The target was a bacterial Trigger factor C-terminal domain-containing protein: MLQQVTVKTDDRKTLKPLLKSAIENEMKMVRLGLEHTRARLEDFEKKYQLSSEEFEHRLQSSESAETVDFSEWRMEIGMLKLLERQYKALEDAELD

The starting binder was this nanobody, numbered sequentially along its chain: QVQLVESGGGLVQAGGSLRLSCAASERLSSFSGMGWFRQAPGKEREFVAAILWSGGLTDYADSVKGRFTISRDNNKNTISLQMNSLKPEDTAVYYCAARDLYRGSSGYEILVHWGQGTQVTVSS

Predicted complex (target, then binder):
């Protein structure tokens, strides 16, 4: 269900197109971030011959020795999830 | 050289609260995101919470959701972690992390800066 966010202005005719442009520009930046995050996850998966999904499950089991790579891999998984949420919110936005 | 300095750790009884801070030597806008990780003795370093720079979207590990809140103060170049309803299982060294997207002349690279950590001990 769509939720509503209200922006009050004394010049809707000027503001609305600027907001639309700002959303489109932010989507471009988030898409670039998604590309970089996905590429890094592929690099980790290749290096350790393990999918990120299986790696994430292994961390919750708490049996792997700590390394800098594993902490950063976990961070990239988190970044992907956040960026995907951000992109969807921008993509689904309806300006009226 | 990015410097991250954590503070606010200590000893607290179960059910209590602590607030951790992480001061960055650069503007927070230099990082795509920041977060907190923790490591208990004999365990791997695990994710706790993160906050994106753009839009401030946050995420939390399931084990701390509803109890911990990450926030930032751009004027002070700090992020914070408010930890409520603490449990003995929260005992760990807590690390601040900042994710920097480096753009050199020939490509992109991601660099994560880590603090030295602050000890949190929750007694039962």
């Amino acid at each position: 269900m769509l939720q509503q966010v209200t922006v009050k202005t004394d010049d809707r005719k000027t503001l609305k197109p600027l907001l639309k442009s700002a959303i489109e520009n932010e989507m471009k930046m988030v898409r670039l971030g998604l590309e970089h995050t996905r590429a890094r996850l592929e690099d980790f998966e290749k290096k350790y011959q393990l999918s990120s999904e299986e790696f994430e499950h292994r961390l919750q089991s708490s049996e792997s020795a700590e390394t800098v790579d594993f902490s950063e891999w976990r961070m990239e998984i988190g970044m992907l999830k956040l960026l995907e949420r951000q992109y969807k919110a921008l993509e689904d936005a309806e300006l009226d | 050289q990015v410097q991250l300095v954590e503070s606010g750790g200590g000893l607290v009884q179960a059910g209590g609260s602590l607030r951790l801070s992480c001061a960055a030597s650069e503007r927070l806008s230099s990082f795509s995101g920041m977060g907190w990780f923790r490591q208990a003795p004999g365990k791997e370093r695990e994710f706790v919470a993160a906050i994106l720079w753009s839009g401030g979207l946050t995420d939390y590990a399931d084990s701390v959701k509803g109890r911990f809140t990450i926030s930032r103060d751009n004027n002070k170049n700090t992020i914070s972690l408010q930890m409520n309803s603490l449990k003995p299982e929260d005992t760990a060294v807590y690390y601040c992390a900042a994710r920097d997207l480096y753009r050199g002349s020939s490509g992109y690279e991601i660099l994560v800066h880590w603090g030295q950590g602050t000890q949190v001990t929750v007694s039962s």

Every structure here was modeled, so each effect on binding is a prediction rather than a measurement.

The first step changed the binder's Asp59 to Asn, at a CDR2 position resting against the target's Leu82. The variant ranked better and became the running best. Asn59 kept that contact, while the binder's Arg99 lost its packing against the target's Glu76. Removing a charge beside a leucine may have helped, but the contacts offered no clear explanation.

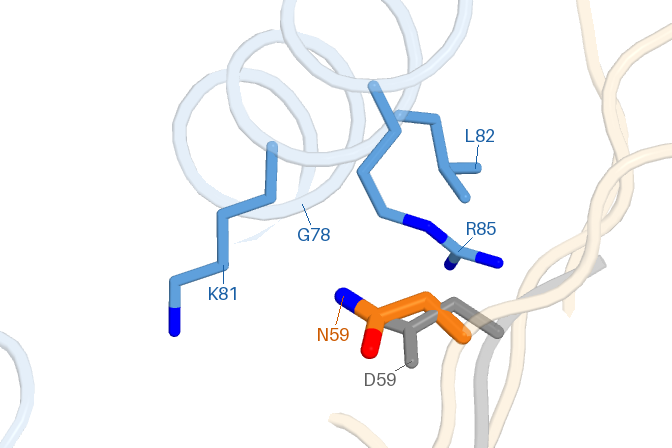
Asp59 to Asn, with the old side chain gray, the new one orange, and the target's Gly78, Lys81, Leu82 and Arg85 blue. Dashes in these pictures mark polar contacts in a single prediction; the text counts only contacts that most of the models share.

Next came two CDR2 mutations, Ala50 to Ser and Leu57 to Arg. The alanine had grazed the target's Leu82, and the leucine had lain against its Arg85 and Gln86. Predicted affinity decreased sharply, and both were dropped. Neither new residue could be placed reliably. Repulsion between Arg57 and the target's Arg85 was plausible, though the serine could also have been responsible.

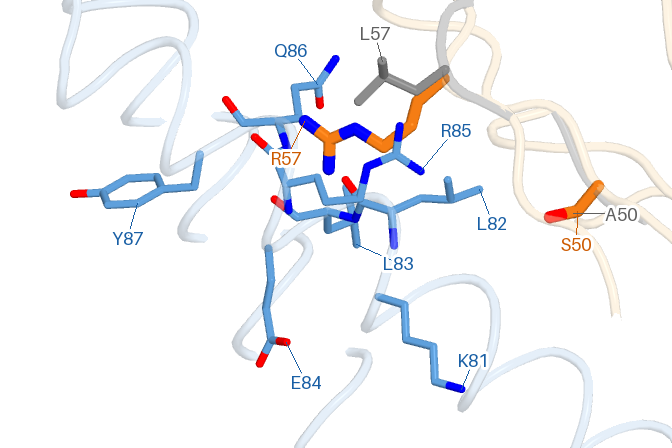
Leu57 to Arg and Ala50 to Ser, laid onto the earlier design's pose beside target residues Lys81 through Tyr87.

In CDR3, the binder's Val112 sat against the target's Glu72 and Met75, and the following step changed Val112 to Phe. The ranking hardly moved, so valine stayed. The ring met the same partners, and despite some shifts in packing elsewhere, its bulk apparently added little.

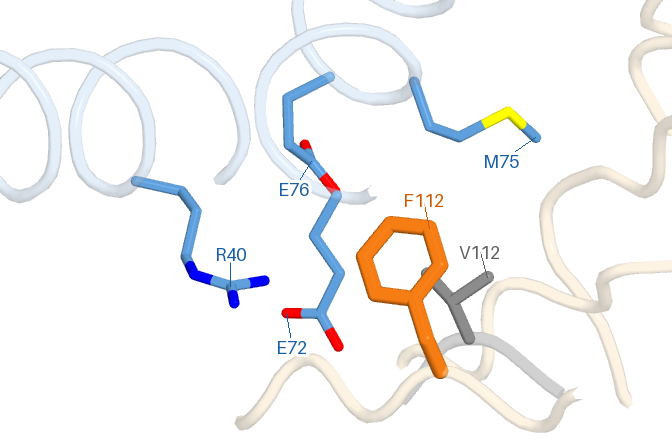
Val112 to Phe, with the target's Arg40, Glu72, Met75 and Glu76.

Then came Leu57 to Phe, replacing the binder's leucine alongside the target's Arg85 and Gln86. This came out behind in the prediction, and leucine was retained. The pose was too uncertain to read contacts from, but perhaps a rigid ring fitted poorly where a smaller, branched side chain had lain.

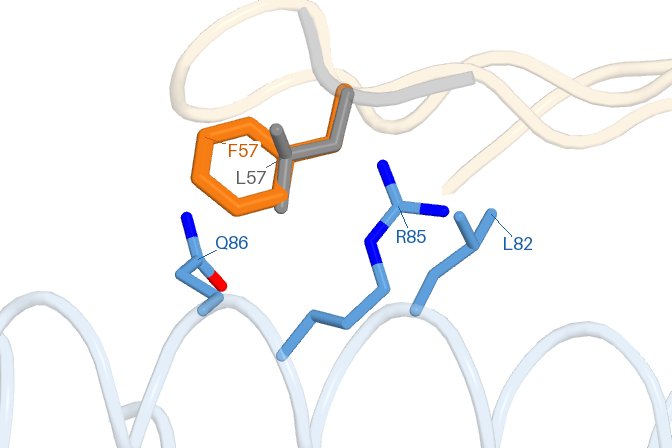
Leu57 to Phe, with the target's Leu82, Arg85 and Gln86.

Another step changed Tyr108 to Phe in CDR3, where the tyrosine leaned on the target's His36. Predicted affinity was essentially unchanged, and the running best kept its tyrosine. Phenylalanine leaned on the same histidine, suggesting that the hydroxyl had contributed little.

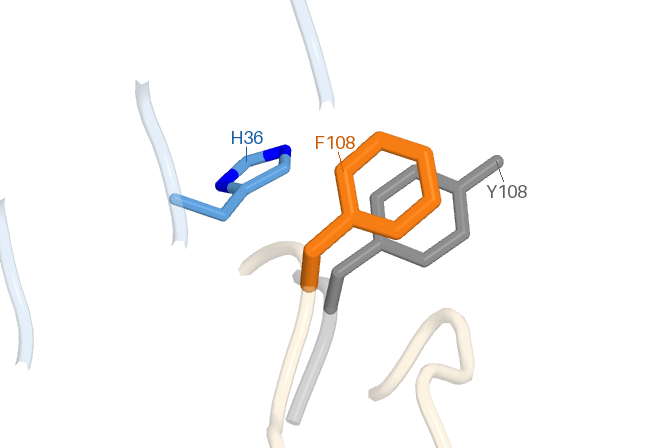
Tyr108 to Phe, beside the target's His36.

The binder's Leu101, also in CDR3, only brushed that histidine. Changing Leu101 to Asp was predicted to strengthen binding, and the mutation was carried forward. Asp101 both packed against the target's His36 and formed a hydrogen bond with it. A carboxylate is a good acceptor for a histidine's ring NH, so the gain probably came from turning a marginal contact into a specific polar one.

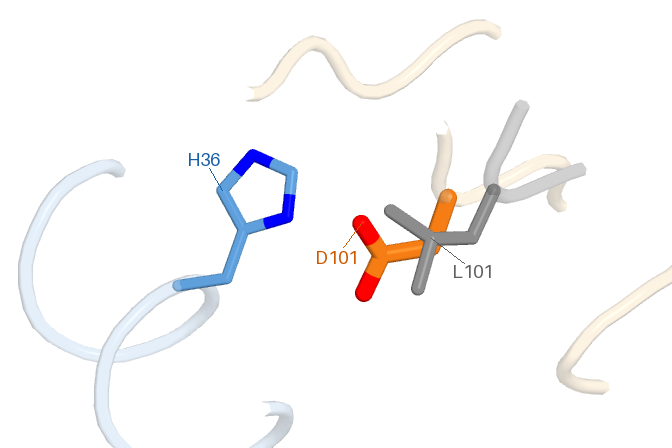
Leu101 to Asp, beside the target's His36.

The next step paired Phe31 to Asn in CDR1 with the reversal of Asn59 to Asp. Phe31 had made no lasting contact with the target, while Asn59 touched the target's Leu82. The pair ranked better and became the running best. Asp59 stayed against Leu82, and Asn31 made a hydrogen bond to the backbone of the target's Met29 while settling against its Gly33 and Leu83. Other contacts shifted too, with the binder's framework Phe47 meeting the target's Arg74. A small amide anchored to the helix was an attractive explanation, although this step alone could not separate the mutations.

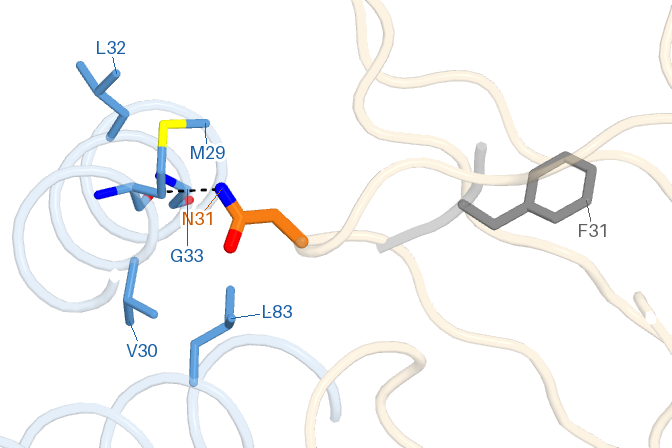
Phe31 to Asn, with the old binder laid onto the new pose near the target's Met29, Val30, Leu32, Gly33 and Leu83.

With aspartate back against the target's Leu82, the binder was changed from Asp59 to Phe. The two designs came out about level, and aspartate remained. The ring reached the target's Gly78 as well as Leu82, so this position seemed to tolerate quite different side chains without rewarding extra surface.

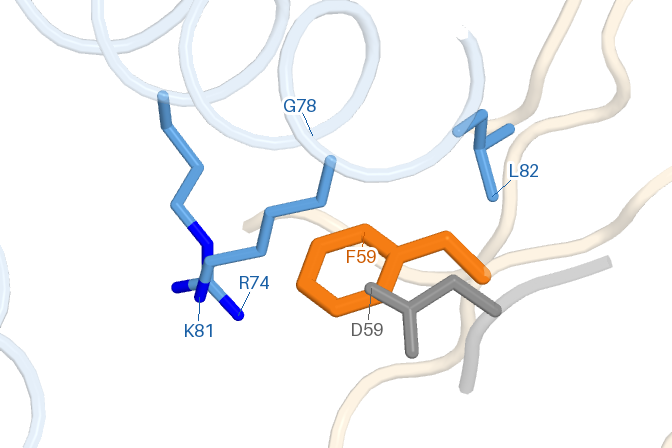
Asp59 to Phe, with the target's Arg74, Gly78, Lys81 and Leu82.

Two CDR3 mutations followed, Ala97 to Val and Val112 to Phe. Ala97 had scarcely reached the target's Met75, and Val112 by now rested only on its Glu72. Predicted affinity increased, and both joined the running best. Val97 and Phe112 each pressed against Met75, with the ring also keeping the Glu72 contact. Enclosing the methionine in nonpolar side chains probably helped. Since Phe112 alone had made little difference in an earlier design, the gain may have needed Val97 or the combination.

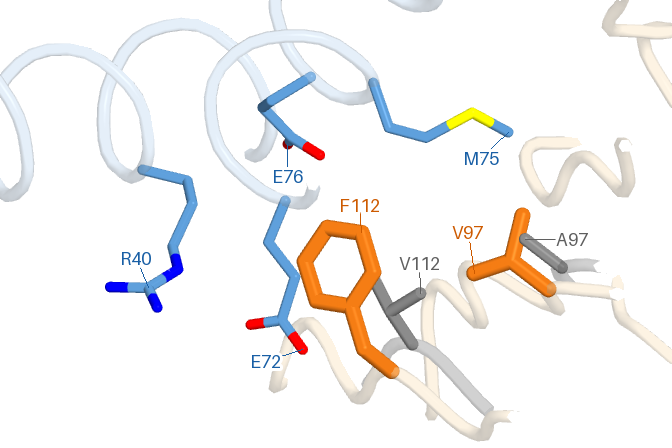
Ala97 to Val and Val112 to Phe, with the target's Arg40, Glu72, Met75 and Glu76.

The following step changed Phe112 to Arg, replacing the ring that lay on the target's Glu72 and Met75. The variant ranked worse and was set aside. Arginine formed salt bridges with the target's Glu72 and Glu76, but it lost Met75 and brought its positive charge close to the target's Arg40. Those costs apparently outweighed the new ion pairs.

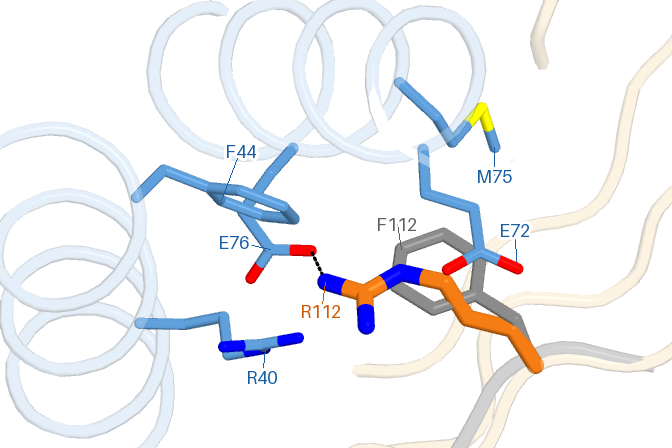
Phe112 to Arg, with the target's Arg40, Phe44, Glu72, Met75 and Glu76.

Then Gly35 to Ala in CDR1 was combined with Arg99 to Ile in CDR3. Gly35 had been just within reach of the target's Met75. Arg99 had hydrogen-bonded to the target's Thr37, lain along its Met75 and Met79, and formed a salt bridge with its Glu76. The pair came out far behind in the prediction and was discarded. No dependable pose emerged. Isoleucine cannot make arginine's polar contacts, which was a likely cause, though crowding from the new alanine could not be excluded.

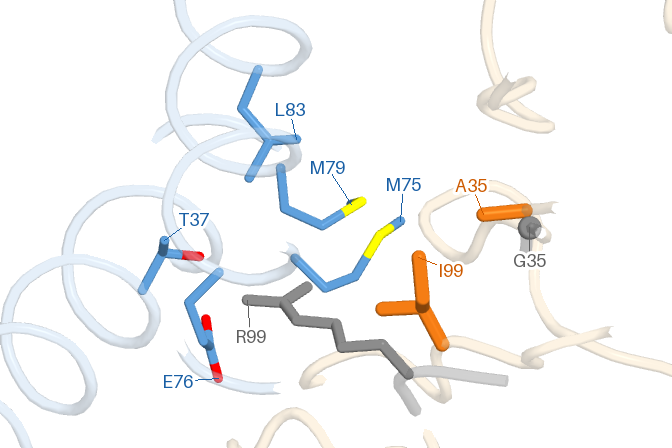
Arg99 to Ile and Gly35 to Ala, with the target's Thr37, Met75, Glu76, Met79 and Leu83.

Changing Phe112 to Tyr added a hydroxyl to the binder's ring on the target's Glu72 and Met75. It ranked about the same, so phenylalanine stayed. Tyrosine preserved that packing and added hydrogen bonds to the target's Glu76 and the backbone of Glu72. These may only have repaid the cost of taking the polar groups out of water.

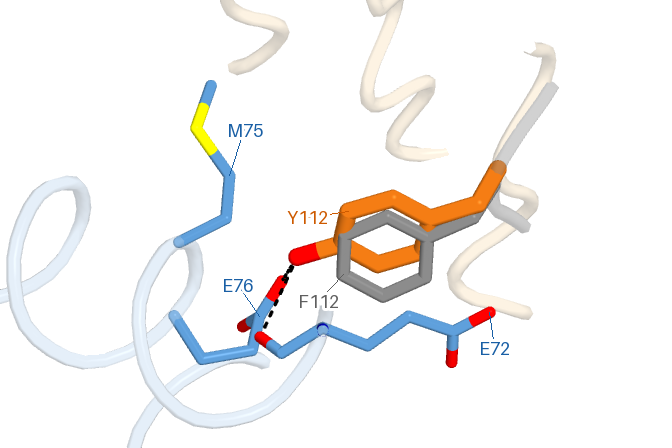
Phe112 to Tyr, with the target's Glu72, Met75 and Glu76.

Next was Tyr108 to Asp, which removed the binder's ring from the target's His36. Predicted affinity held roughly steady, and the mutation was not kept. Asp108 still touched the histidine and gained a hydrogen bond to it, perhaps an even trade for aromatic packing. At binder position 101, by contrast, there had been little contact to give up.

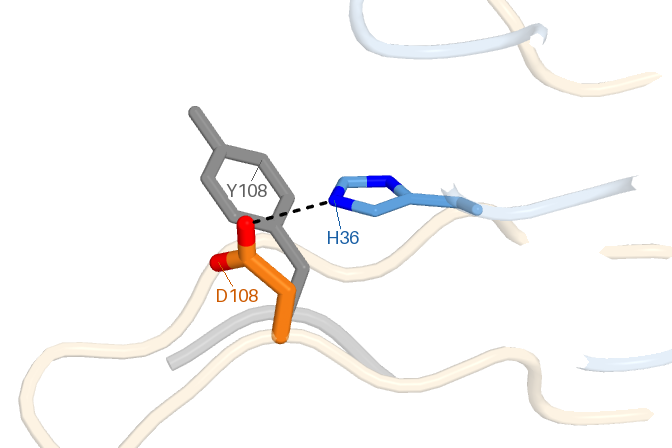
Tyr108 to Asp, beside the target's His36.

Another step combined Arg99 to Leu with Phe112 to Asp. The arginine had engaged the target's Thr37, Met75, Glu76 and Met79, and the ring had covered its Glu72 and Met75. Together the mutations were predicted to weaken binding greatly, and the running best stood. Leu99 touched Met75 and Glu76 but offered neither hydrogen bond nor salt bridge. Asp112 paired with the target's Arg40, yet lost Met75 and sat near the negative charges of Glu72 and Glu76. Either mutation could have contributed, and this patch of mixed charge seemed awkward for either sign at binder position 112.

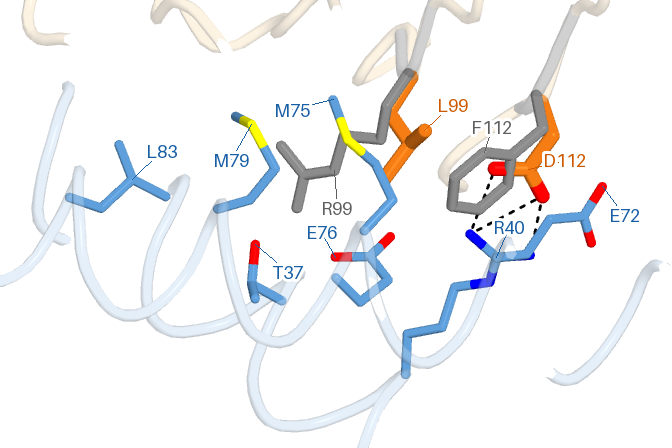
Arg99 to Leu and Phe112 to Asp, with the target's Thr37, Arg40, Glu72, Met75, Glu76, Met79 and Leu83.

Arg99 to Asn was then tried with Ile110 to Leu. The arginine had the same partners as before, and the isoleucine, also in CDR3, rested on the target's Arg40. This design ranked worse, and neither mutation went forward. Leu110 reached the target's Arg40 and Glu76, while Asn99 kept both methionines but lost the bonds to Thr37 and Glu76. That again suggested a need for arginine's length and charge, although Arg99 had not been changed on its own.

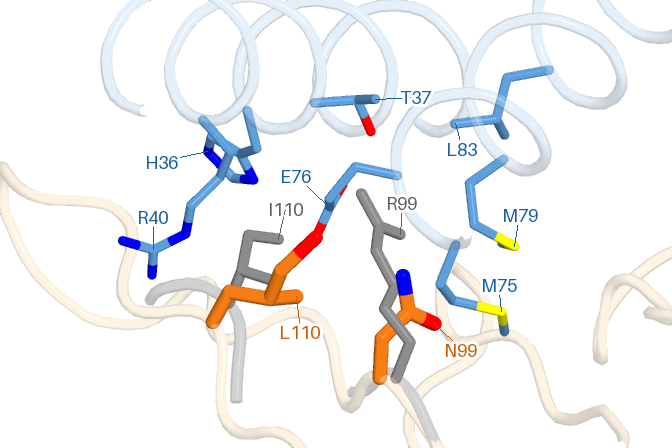
Arg99 to Asn and Ile110 to Leu, with the target's His36, Thr37, Arg40, Met75, Glu76, Met79 and Leu83.

The next step made Gly33 to Ser in the binder's CDR1 and Thr58 to Ile in its CDR2. The glycine had skimmed the target's Met75 and Met79, and the threonine's backbone had hydrogen-bonded to the target's Arg85. The prediction showed little difference, leaving the running best in place. Ser33 settled against Met79, while Ile58 lost the hydrogen bond and only grazed the target's Leu82 and Arg85. A gain and a loss may have canceled.

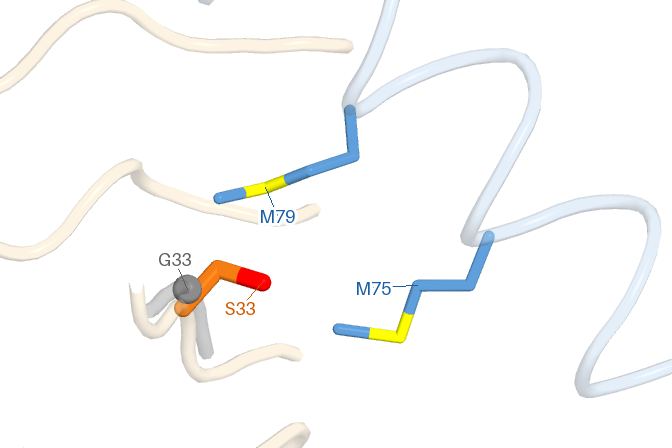
The binder's Gly33 to Ser, with the target's Met75 and Met79.

Then came Asn31 to Phe, restoring the original residue where asparagine had bonded to the backbone of the target's Met29 and touched its Gly33. Predicted affinity decreased, so asparagine stayed. Phe31 again found no stable partner. Elsewhere, the binder's Asp101 lost its hold on the target's His36, and Arg99 slipped off the target's Met75. This single reversal supported Asn31 as a source of the earlier paired gain, possibly because it also steadied the CDR3 contacts.

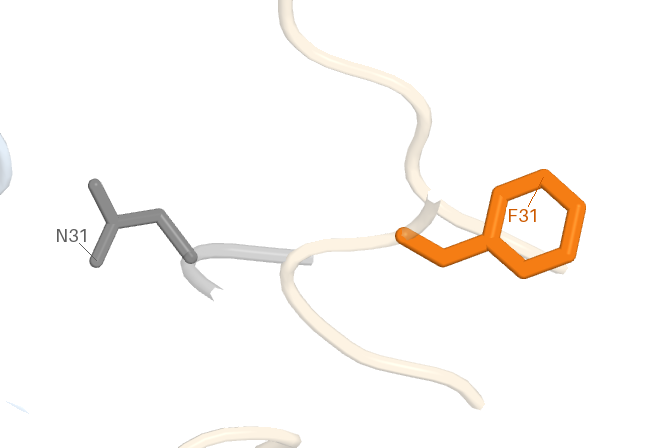
Asn31 to Phe, with the old binder laid onto the new pose and no target residue close enough to be drawn.

The best design overall carried Phe31 to Asn, Ala97 to Val, Leu101 to Asp and Val112 to Phe. It ranked far better than the start, and its interface was predicted with confidence.

Its sequence was: QVQLVESGGGLVQAGGSLRLSCAASERLSSNSGMGWFRQAPGKEREFVAAILWSGGLTDYADSVKGRFTISRDNNKNTISLQMNSLKPEDTAVYYCVARDDYRGSSGYEILFHWGQGTQVTVSS

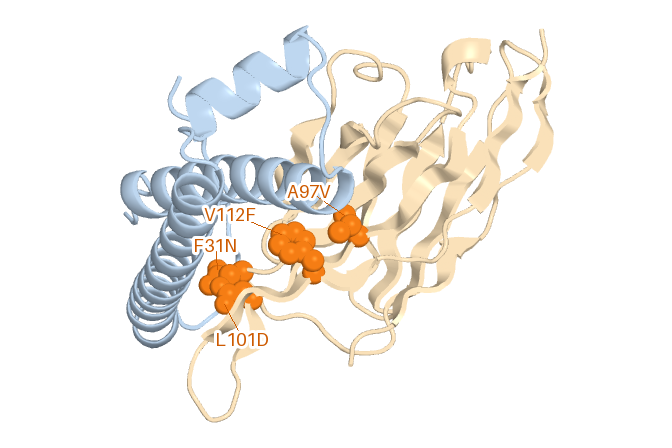
The whole final complex, with the target pale blue, the binder pale orange, and side chains that differ from the start as orange spheres.

So what did this largely helical site want from a binder? The predictions favored nonpolar packing around the target's Met75, supplied by the binder's Val97 and an aromatic ring at 112, alongside Phe37 and Ala50. They also favored well-placed polar side chains: Arg99 reaching the target's Thr37 and Glu76, Asp101 meeting its His36, and Asn31 bonding to its Met29 backbone. In CDR2, Leu52 and Leu57 lay along the target's helix around Leu82 and Gln86, with hydrogen bonds from Ser54 and the Thr58 backbone, while the framework's Trp114 engaged the target's Ser71 and Glu72. Binder positions 59 and 108 were more forgiving. The predictions disfavored phenylalanine at 31, and designs that enlarged Leu57, replaced Arg99 or put a charge at 112.